# Nanobody substitutions against a galactitol transport protein

The target is a protein from Oscillospiraceae annotated as PTS galactitol transporter subunit IIC; the sequence used here may be just one domain of it. The site is a mostly helical surface where exposed arginines sit among glutamines and nonpolar patches.

Target sequence: MQQFDYTISDPMGLHARPAGQLVRQAAAFKSRVTIRRGDREADCTRLLRVMALCAAAGETVTFTVDGEDEQAACEAMRAFCAESL

Starting nanobody (VHH): EVQLVESGGGLVQAGGSLRLSCAASGFPVSSKIMDWYRQAPGKQRVVVASIIIDGSTMYSNSVKGRFTISRDNAKNTVYLQMNSLKPEDTAVYYCAAFMIDNNGDLLAYWGQGTQVTVSS

Backbone model:
């Protein structure tokens, strides 16, 4: 299991476009990817649940990556966040 | 019923160009989010280009300015034009289609992939 935090830089937060990109990137891996904002969390296969987090610009979210390809998935999700979120 | 078939891969010299095709059946390509992914040797599968339903495109920083995603709705085909190819572009390239189901969850469909090898 690997974990990292990310502070959202998109001025509109985790809205439909970046949320859609996020879940599609996660779909490339066998590992389970979970995003958490405070007490709320969502599996990154669940687009509507990810959007329901309502993570805003400047907020920090925590990604948990667990599975057989977790190191590769974690590196990819971290890079995706830096590039697109 | 849903099927994605990639083609156009091959061996090319650095600086060269290739055009990949993704022929779709079972759905109109204009009705789905269409992505190109790649998986380099020893690396993870990552998205390189996307075209969404309204025709807007997005690219990873590593290919921006060199690769162009497009679609031909009449042929039901998505293309990836790859210019100024580099050895680090060597990978298996995958076409992917995504839809949102009635529950709002993402469904993903993948092609089998096409090999691109860029020699120096």
């Amino acid at each position: 299991m690997q974990q990292f935090d990310y502070t959202i830089s998109d001025p509109m937060g985790l809205h439909a476009r970046p949320a859609g990109q996020l879940v599609r990137q996660a779909a490339a891996f066998k590992s389970r990817v979970t995003i958490r904002r405070g007490d709320r969390e969502a599996d990154c296969t669940r687009l509507l649940r990810v959007m329901a987090l309502c993570a805003a610009a400047g907020e920090t979210v925590t990604f948990t990556v667990d599975g057989e390809d977790e190191q590769a998935a974690c590196e990819a999700m971290r890079a995706f966040c830096a590039e697109s979120l | 019923e849903v099927q994605l078939v990639e083609s156009g891969g091959g061996l090319v010299q650095a600086g060269g160009s290739l055009r990949l095709s993704c022929a779709a059946s079972g759905f109109p390509v204009s009705s789905k989010i269409m992505d190109w992914y790649r998986q380099a040797p020893g690396k993870q599968r990552v998205v390189v280009a996307s075209i969404i339903i309204d025709g807007s495109t997005m690219y990873s920083n590593s290919v921006k300015g060199r690769f162009t995603i497009s679609r031909d709705n009449a042929k039901n085909t998505v293309y990836l034009q790859m210019n100024s190819l580099k050895p680090e572009d060597t990978a298996v390239y995958y076409c992917a289609a995504f839809m949102i189901d009635n529950n709002g969850d993402l469904l993903a469909y993948w092609g089998q992939g096409t090999q691109v090898t860029v020699s120096s």

All structures and outcomes described here are computed predictions, and none has been measured.

The starting interface centres on target Arg24. Binder Asp35 forms a salt bridge with it, while binder Ile33, Phe98 and Leu106 lie against it. Nearby, the binder's CDR3 loop meets target Arg46 and Leu47.

Each variant is made from and compared with the working design, meaning the best design so far. Substitutions are always in the binder.

## 1. Positions 35 and 105

Q: What happens when Asp35 to Ser in CDR1 is combined with Asp105 to Glu in CDR3?

A: The predicted effect is negative, and the starting sequence remains the working design. The aspartates form salt bridges with target Arg24 and Arg46, respectively. The variant cannot be placed reliably, so its contacts are unknown. Losing the charge beside target Arg24 is a plausible cause, though this pair cannot establish it.

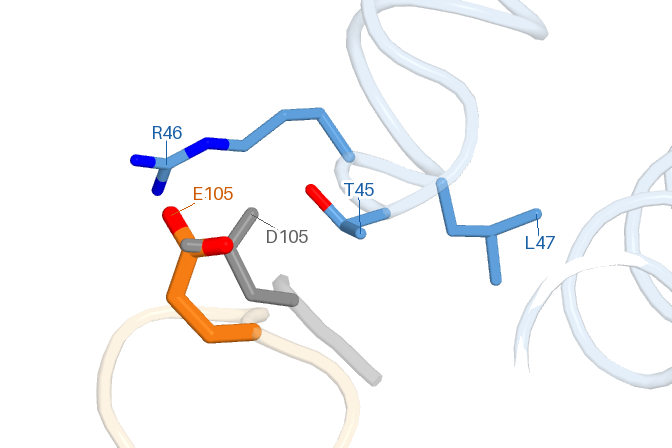
Asp105 to Glu, overlaid on the earlier pose, with the old side chain in gray, the new in orange and target Thr45, Arg46 and Leu47 in blue. In every panel, a dashed line is a polar contact in that particular model; some don't hold up in repeat predictions, and the text doesn't count them.

## 2. Positions 52 and 103

Q: How does Ile52 to Tyr in CDR2 fare alongside Asn103 to Asp in CDR3?

A: The pair is expected to help greatly, and both substitutions enter the working design. Ile52 has no consistent partner, whereas Tyr52 rests against target Arg17 and Arg24 and hydrogen-bonds to the latter. Tyrosine suits arginine, offering both a flat ring and a hydroxyl. Position 103 loses a faint contact with target Leu48.

In the framework, binder Gln44 gains a hydrogen bond to target Asp69 and binder Val46 meets target Gln25, while binder Arg45 stops packing against target Ala28. The contacts point to the tyrosine, but it is not tested alone.

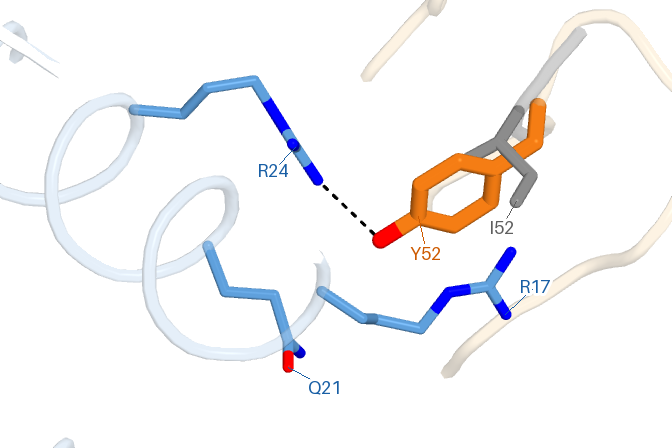
Ile52 to Tyr, with target Arg17, Gln21 and Arg24.

## 3. Positions 104 and 105

Q: What comes of Gly104 to Pro with Asp105 to Ile, both in CDR3?

A: This is predicted to be very damaging, and no dependable complex emerges. Gly104 shares a backbone hydrogen bond with target Leu47, and Asp105 pairs with target Arg46. Proline restricts the backbone and lacks an amide hydrogen, while isoleucine has no charge, so either could undo the loop's hold.

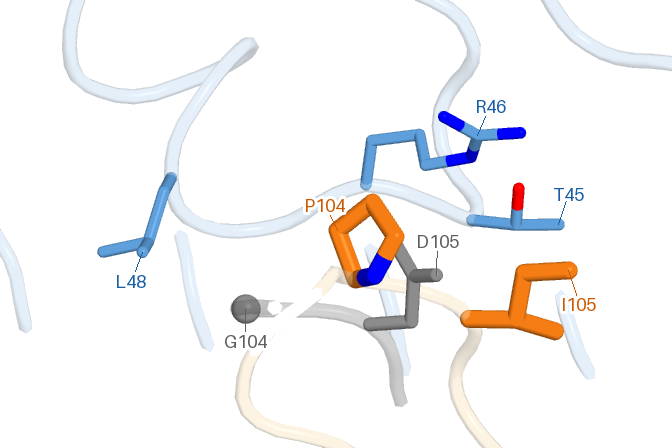
Gly104 to Pro and Asp105 to Ile, with target Thr45, Arg46 and Leu48.

## 4. Position 103

Q: What does Asp103 to Leu do in CDR3?

A: It is predicted to be tolerated, with no real gain, so Asp103 stays. The aspartate has no stable contact, and leucine only grazes target Arg46 and Leu48. This side chain seems to sit at the margin of the interface.

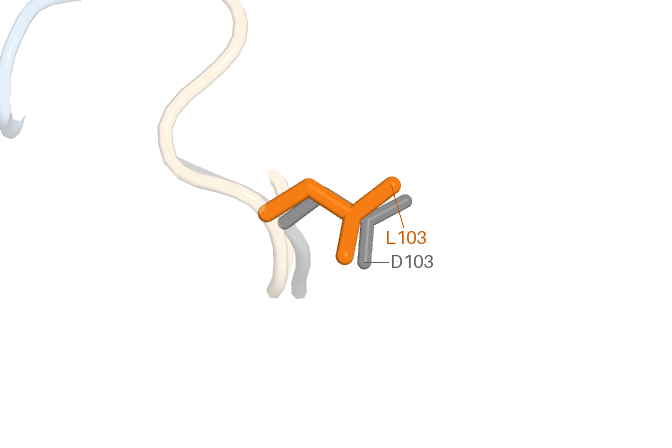
Asp103 to Leu, with no target residue near enough to show.

## 5. Positions 33 and 105

Q: How about Ile33 to Met in CDR1 with Asp105 to Gly in CDR3?

A: The pair is expected to hurt badly. Ile33 sits against target Arg24, which methionine hardly reaches. Glycine gives up the salt bridge and merely brushes target Thr45 and Arg46. Binder Asp103 gains a backbone hydrogen bond to target Arg46, apparently too little to compensate.

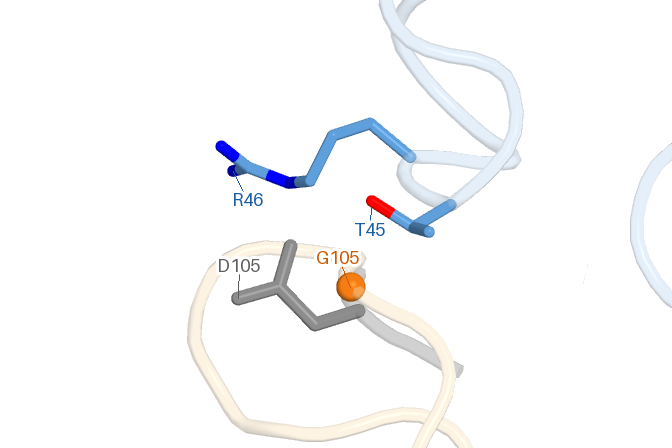
Asp105 to Gly, with target Thr45 and Arg46.

## 6. Position 103

Q: What is the effect of Asp103 to Met in CDR3?

A: The predicted effect is about neutral, and the working design is unchanged. Where aspartate has no lasting partner, methionine makes only glancing contact with target Arg46. Its longer, nonpolar chain probably finds little surface to cover.

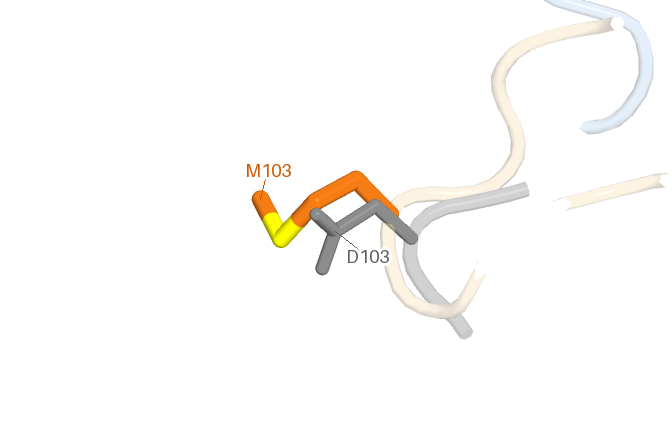
Asp103 to Met, with no target residue within drawing range.

## 7. Position 58

Q: How does Met58 to Asp in CDR2 compare?

A: It is predicted to be advantageous and is carried forward. Methionine simply leans on target Arg17 and Gln21. Aspartate forms a salt bridge with the first and a hydrogen bond with the second, so a carboxylate appears to match this polar patch better.

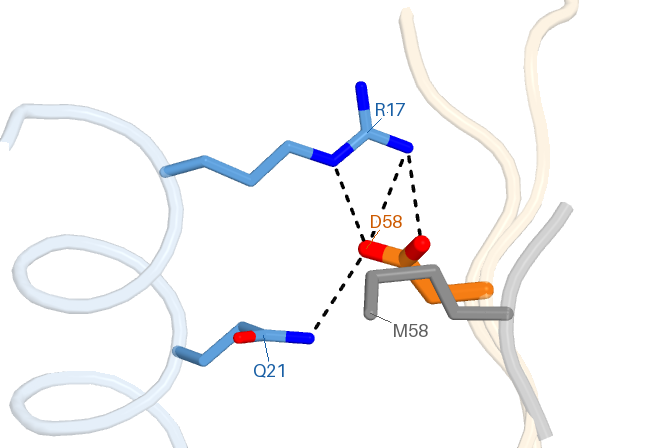
Met58 to Asp, with target Arg17 and Gln21.

## 8. Position 98

Q: What follows from Phe98 to Tyr in CDR3?

A: The predicted effect is strongly negative. Both rings lie against target Arg24. Binder Arg45 loses a hydrogen bond to the backbone of target Ala28, while binder Ser56 gains one to target Arg17. These shifts do not readily explain so large a drop; perhaps the added hydroxyl fits poorly here.

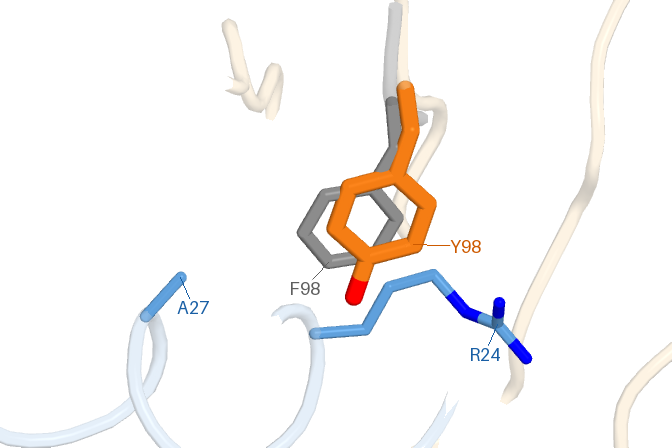
Phe98 to Tyr, with target Arg24 and Ala27.

## 9. Positions 35 and 103

Q: What if Asp35 to Val in CDR1 accompanies Asp103 to Trp in CDR3?

A: This is expected to hurt severely, and the binder's placement becomes uncertain. Valine cannot replace the salt bridge from Asp35 to target Arg24. Asp103 only skims target Arg46 and has accepted other side chains, so valine is the likelier cause, though the bulky tryptophan may contribute.

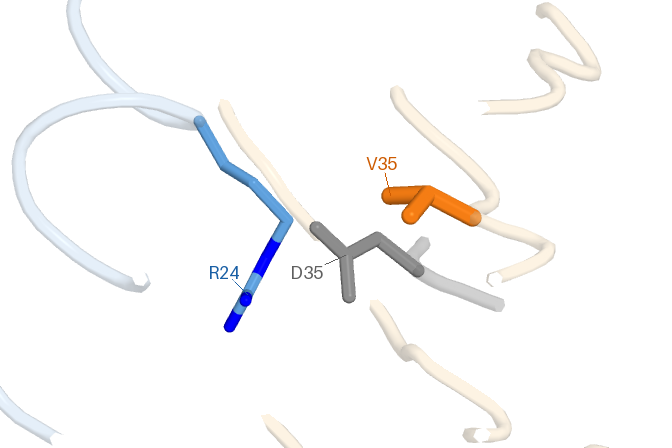
Asp35 to Val, with target Arg24.

## 10. Position 103

Q: Where does Asp103 to Glu in CDR3 leave the design?

A: It is expected to make little difference and is not kept. A marginal contact with target Arg46 becomes a backbone hydrogen bond, with no salt bridge. As with leucine and methionine, the side chain seems to matter little.

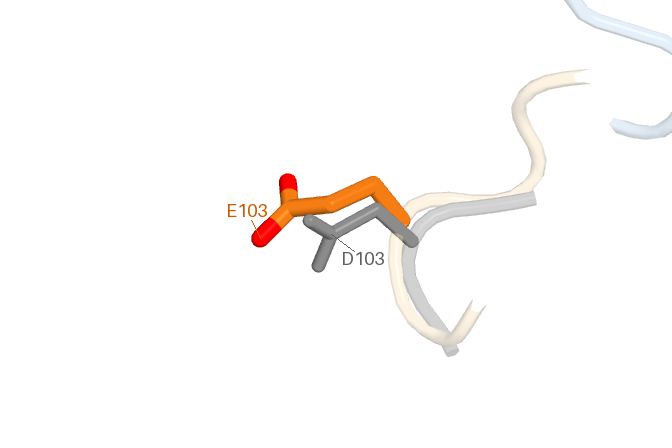
Asp103 to Glu, with no target residue close enough to appear.

## 11. Positions 31 and 98

Q: How do Ser31 to Asp in CDR1 and Phe98 to Tyr in CDR3 fare together?

A: They are predicted to be highly damaging, leaving no trustworthy structure to inspect. Ser31 has no regular target contact, while Phe98 lies against target Arg24. The tyrosine could account for the result, given its effect alone, so little can be said about Asp31.

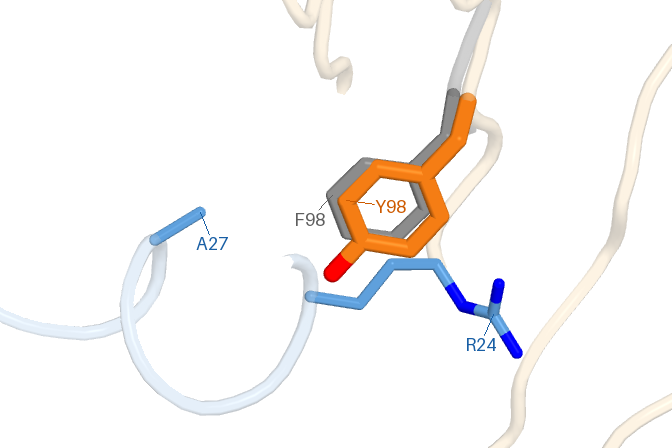
Phe98 to Tyr, shown beside target Arg24 and Ala27.

## 12. Positions 57 and 99

Q: What results from Thr57 to Tyr in CDR2 with Met99 to Asp in CDR3?

A: The predicted effect is positive, and both join the working design. Thr57 scarcely meets target Arg17, whereas Tyr57 makes a backbone hydrogen bond to it, perhaps because the loop settles differently. Position 99 has no persistent contact before or after. Neither substitution can be credited separately.

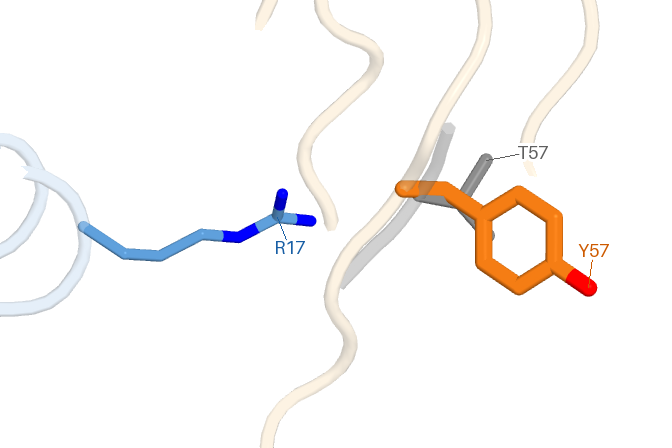
Thr57 to Tyr, with target Arg17.

## 13. Positions 52 and 105

Q: What about Tyr52 to Thr in CDR2 with Asp105 to Phe in CDR3?

A: A large negative effect is predicted, with no reliable binding arrangement. Threonine is probably too short to reproduce the tyrosine's contacts with target Arg17 and Arg24, and phenylalanine cannot form the salt bridge to target Arg46. Either loss could matter.

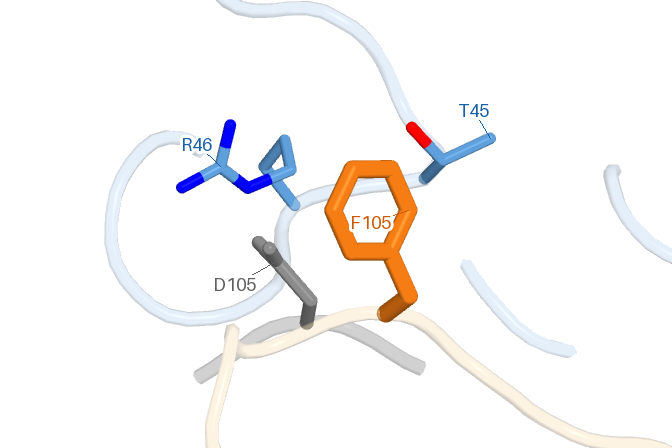
Asp105 to Phe, with target Thr45 and Arg46.

## 14. Positions 100 and 104

Q: How does the design respond to Ile100 to Asn with Gly104 to Tyr, both in CDR3?

A: The combination is expected to hurt a great deal. Ile100 provides nonpolar contact with target Leu47, which asparagine does not maintain. Tyr104 loses the glycine's backbone bond to that leucine and only grazes target Thr45 and Arg46. Binder Asp105 also loses its salt bridge, suggesting that the disturbance spreads along the loop.

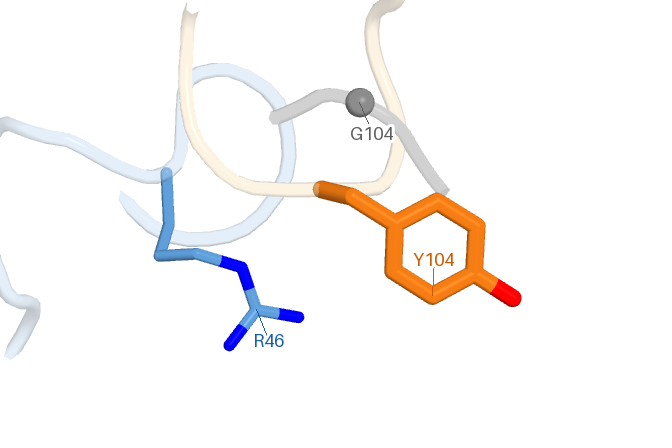
Gly104 to Tyr, with the earlier binder overlaid on the new pose beside target Arg46.

## 15. Positions 56 and 104

Q: What do Ser56 to Glu in CDR2 and Gly104 to Leu in CDR3 do?

A: They are predicted to be severely damaging, and the new contacts cannot be assigned. In the working design, Ser56 hydrogen-bonds to target Arg17 and Gly104 to the backbone of target Leu47. Position 104 may need glycine's small size and flexibility, but each replacement comes with a second substitution.

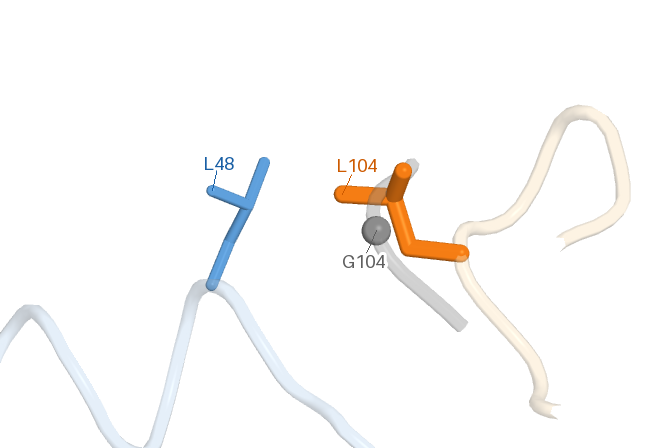
Gly104 to Leu, with target Leu48.

## 16. Positions 56 and 98

Q: What is the outcome of Ser56 to Ile in CDR2 with Phe98 to Tyr in CDR3?

A: The predicted effect is sharply negative. Isoleucine lacks the serine's hydroxyl and trades a hydrogen bond with target Arg17 for a slight touch. Binder Tyr52 and Tyr57 also lose their packing and backbone bond, respectively, with that arginine. Tyr98 still meets target Arg24, but it is so unfavorable alone that the isoleucine's share is unclear.

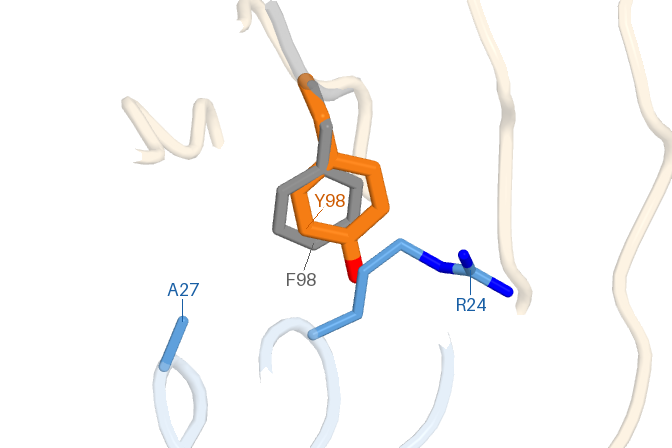
Phe98 to Tyr, drawn with target Arg24 and Ala27.

## 17. Position 105

Q: What does Asp105 to Phe in CDR3 do by itself?

A: It is expected to hurt greatly. Phenylalanine still rests against target Arg46, but the salt bridge is gone. Binder Gln44 also loses its hydrogen bond to target Asp69 and its packing against target Ala72. Nonpolar contact seems a poor replacement for an acidic group here.

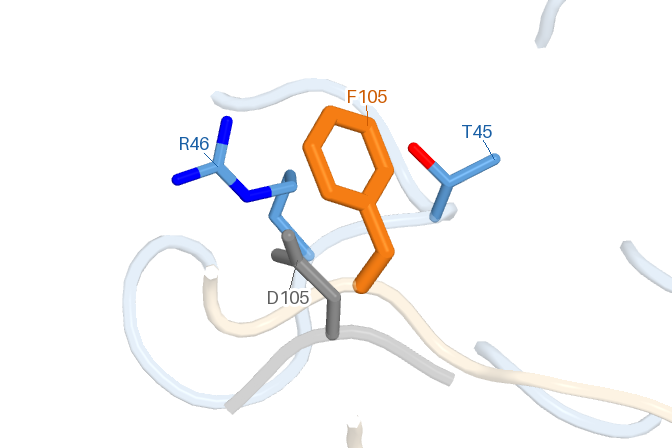
Asp105 to Phe, shown beside target Thr45 and Arg46.

## 18. Position 105

Q: What does Asp105 to Glu in CDR3 do by itself?

A: It is predicted to be tolerated without benefit, so Asp105 stays. Glutamate loses the salt bridge but lies against target Thr45 and Arg46 and hydrogen-bonds to the threonine. Negative charge or polar bonding may therefore matter more than the exact bridge. This also points to Ser35 as the problem in variant 1, although the background differs.

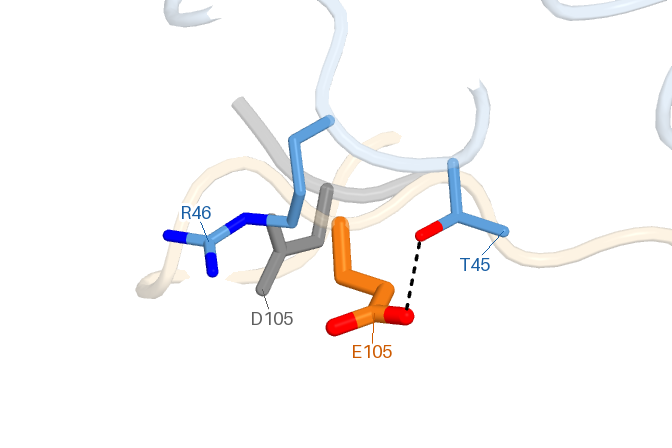
Asp105 to Glu, with target Thr45 and Arg46.

## 19. Position 98

Q: How does Phe98 to Glu in CDR3 fare?

A: It is predicted to be very damaging, with no convincing placement on the target. An acid might seem a natural partner for target Arg24, but binder Asp35 already fills that role. Given the result with tyrosine, the position probably needs a wholly nonpolar side chain against the arginine.

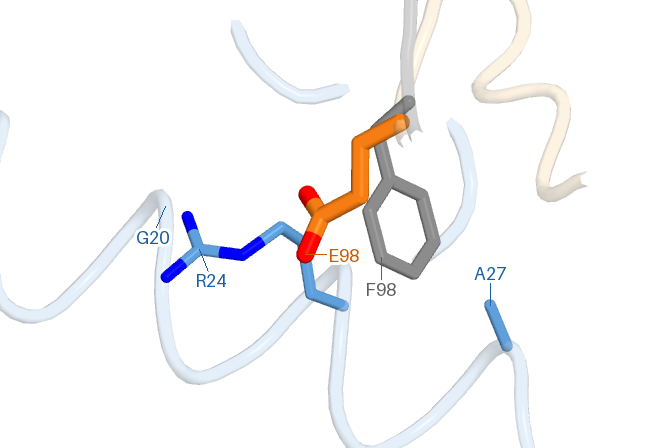
Phe98 to Glu, overlaid on the earlier pose, with target Gly20, Arg24 and Ala27.

## The resulting design

The best design is variant 12, which carries Ile52 to Tyr, Thr57 to Tyr, Met58 to Asp, Met99 to Asp and Asn103 to Asp. It is predicted to be far better than the start, and its interface is modelled with confidence.

Final sequence: EVQLVESGGGLVQAGGSLRLSCAASGFPVSSKIMDWYRQAPGKQRVVVASIYIDGSYDYSNSVKGRFTISRDNAKNTVYLQMNSLKPEDTAVYYCAAFDIDNDGDLLAYWGQGTQVTVSS

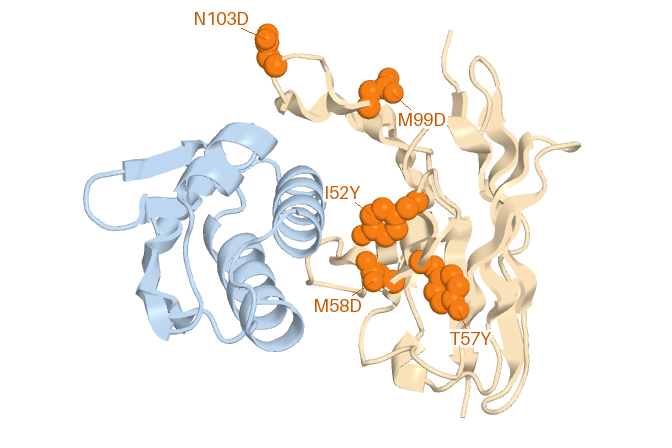
The final complex, with the target in pale blue, the binder in pale orange and side chains that differ from the start as orange spheres.

## What this target wants from a binder

The predictions favor a binder that gives each of the site's arginines both an acidic partner and a surface to lie against. For target Arg24, binder Asp35 supplies the charge, while Ile33, Tyr52, Phe98 and Leu106 supply the surface. For target Arg17, binder Asp58 is favored over methionine, supported by the Tyr52 ring and hydrogen bonds involving Ser56 and Tyr57.

Along target Thr45, Arg46 and Leu47, the predictions favor Asp or Glu at binder position 105. They probably also favor nonpolar Ile100 and flexible Gly104, though that evidence comes from paired substitutions. The binder's framework extends the interface through Tyr37, Gln44 through Val47, Asn61 and Trp110, none of which is varied.

The clearest things to avoid in the binder are Tyr or Glu at 98 and Phe at 105. Paired substitutions also argue against other uncharged residues at 105 and against removing the acid at 35. Binder position 103 is permissive, accepting Asp, Glu, Leu or Met with little predicted difference.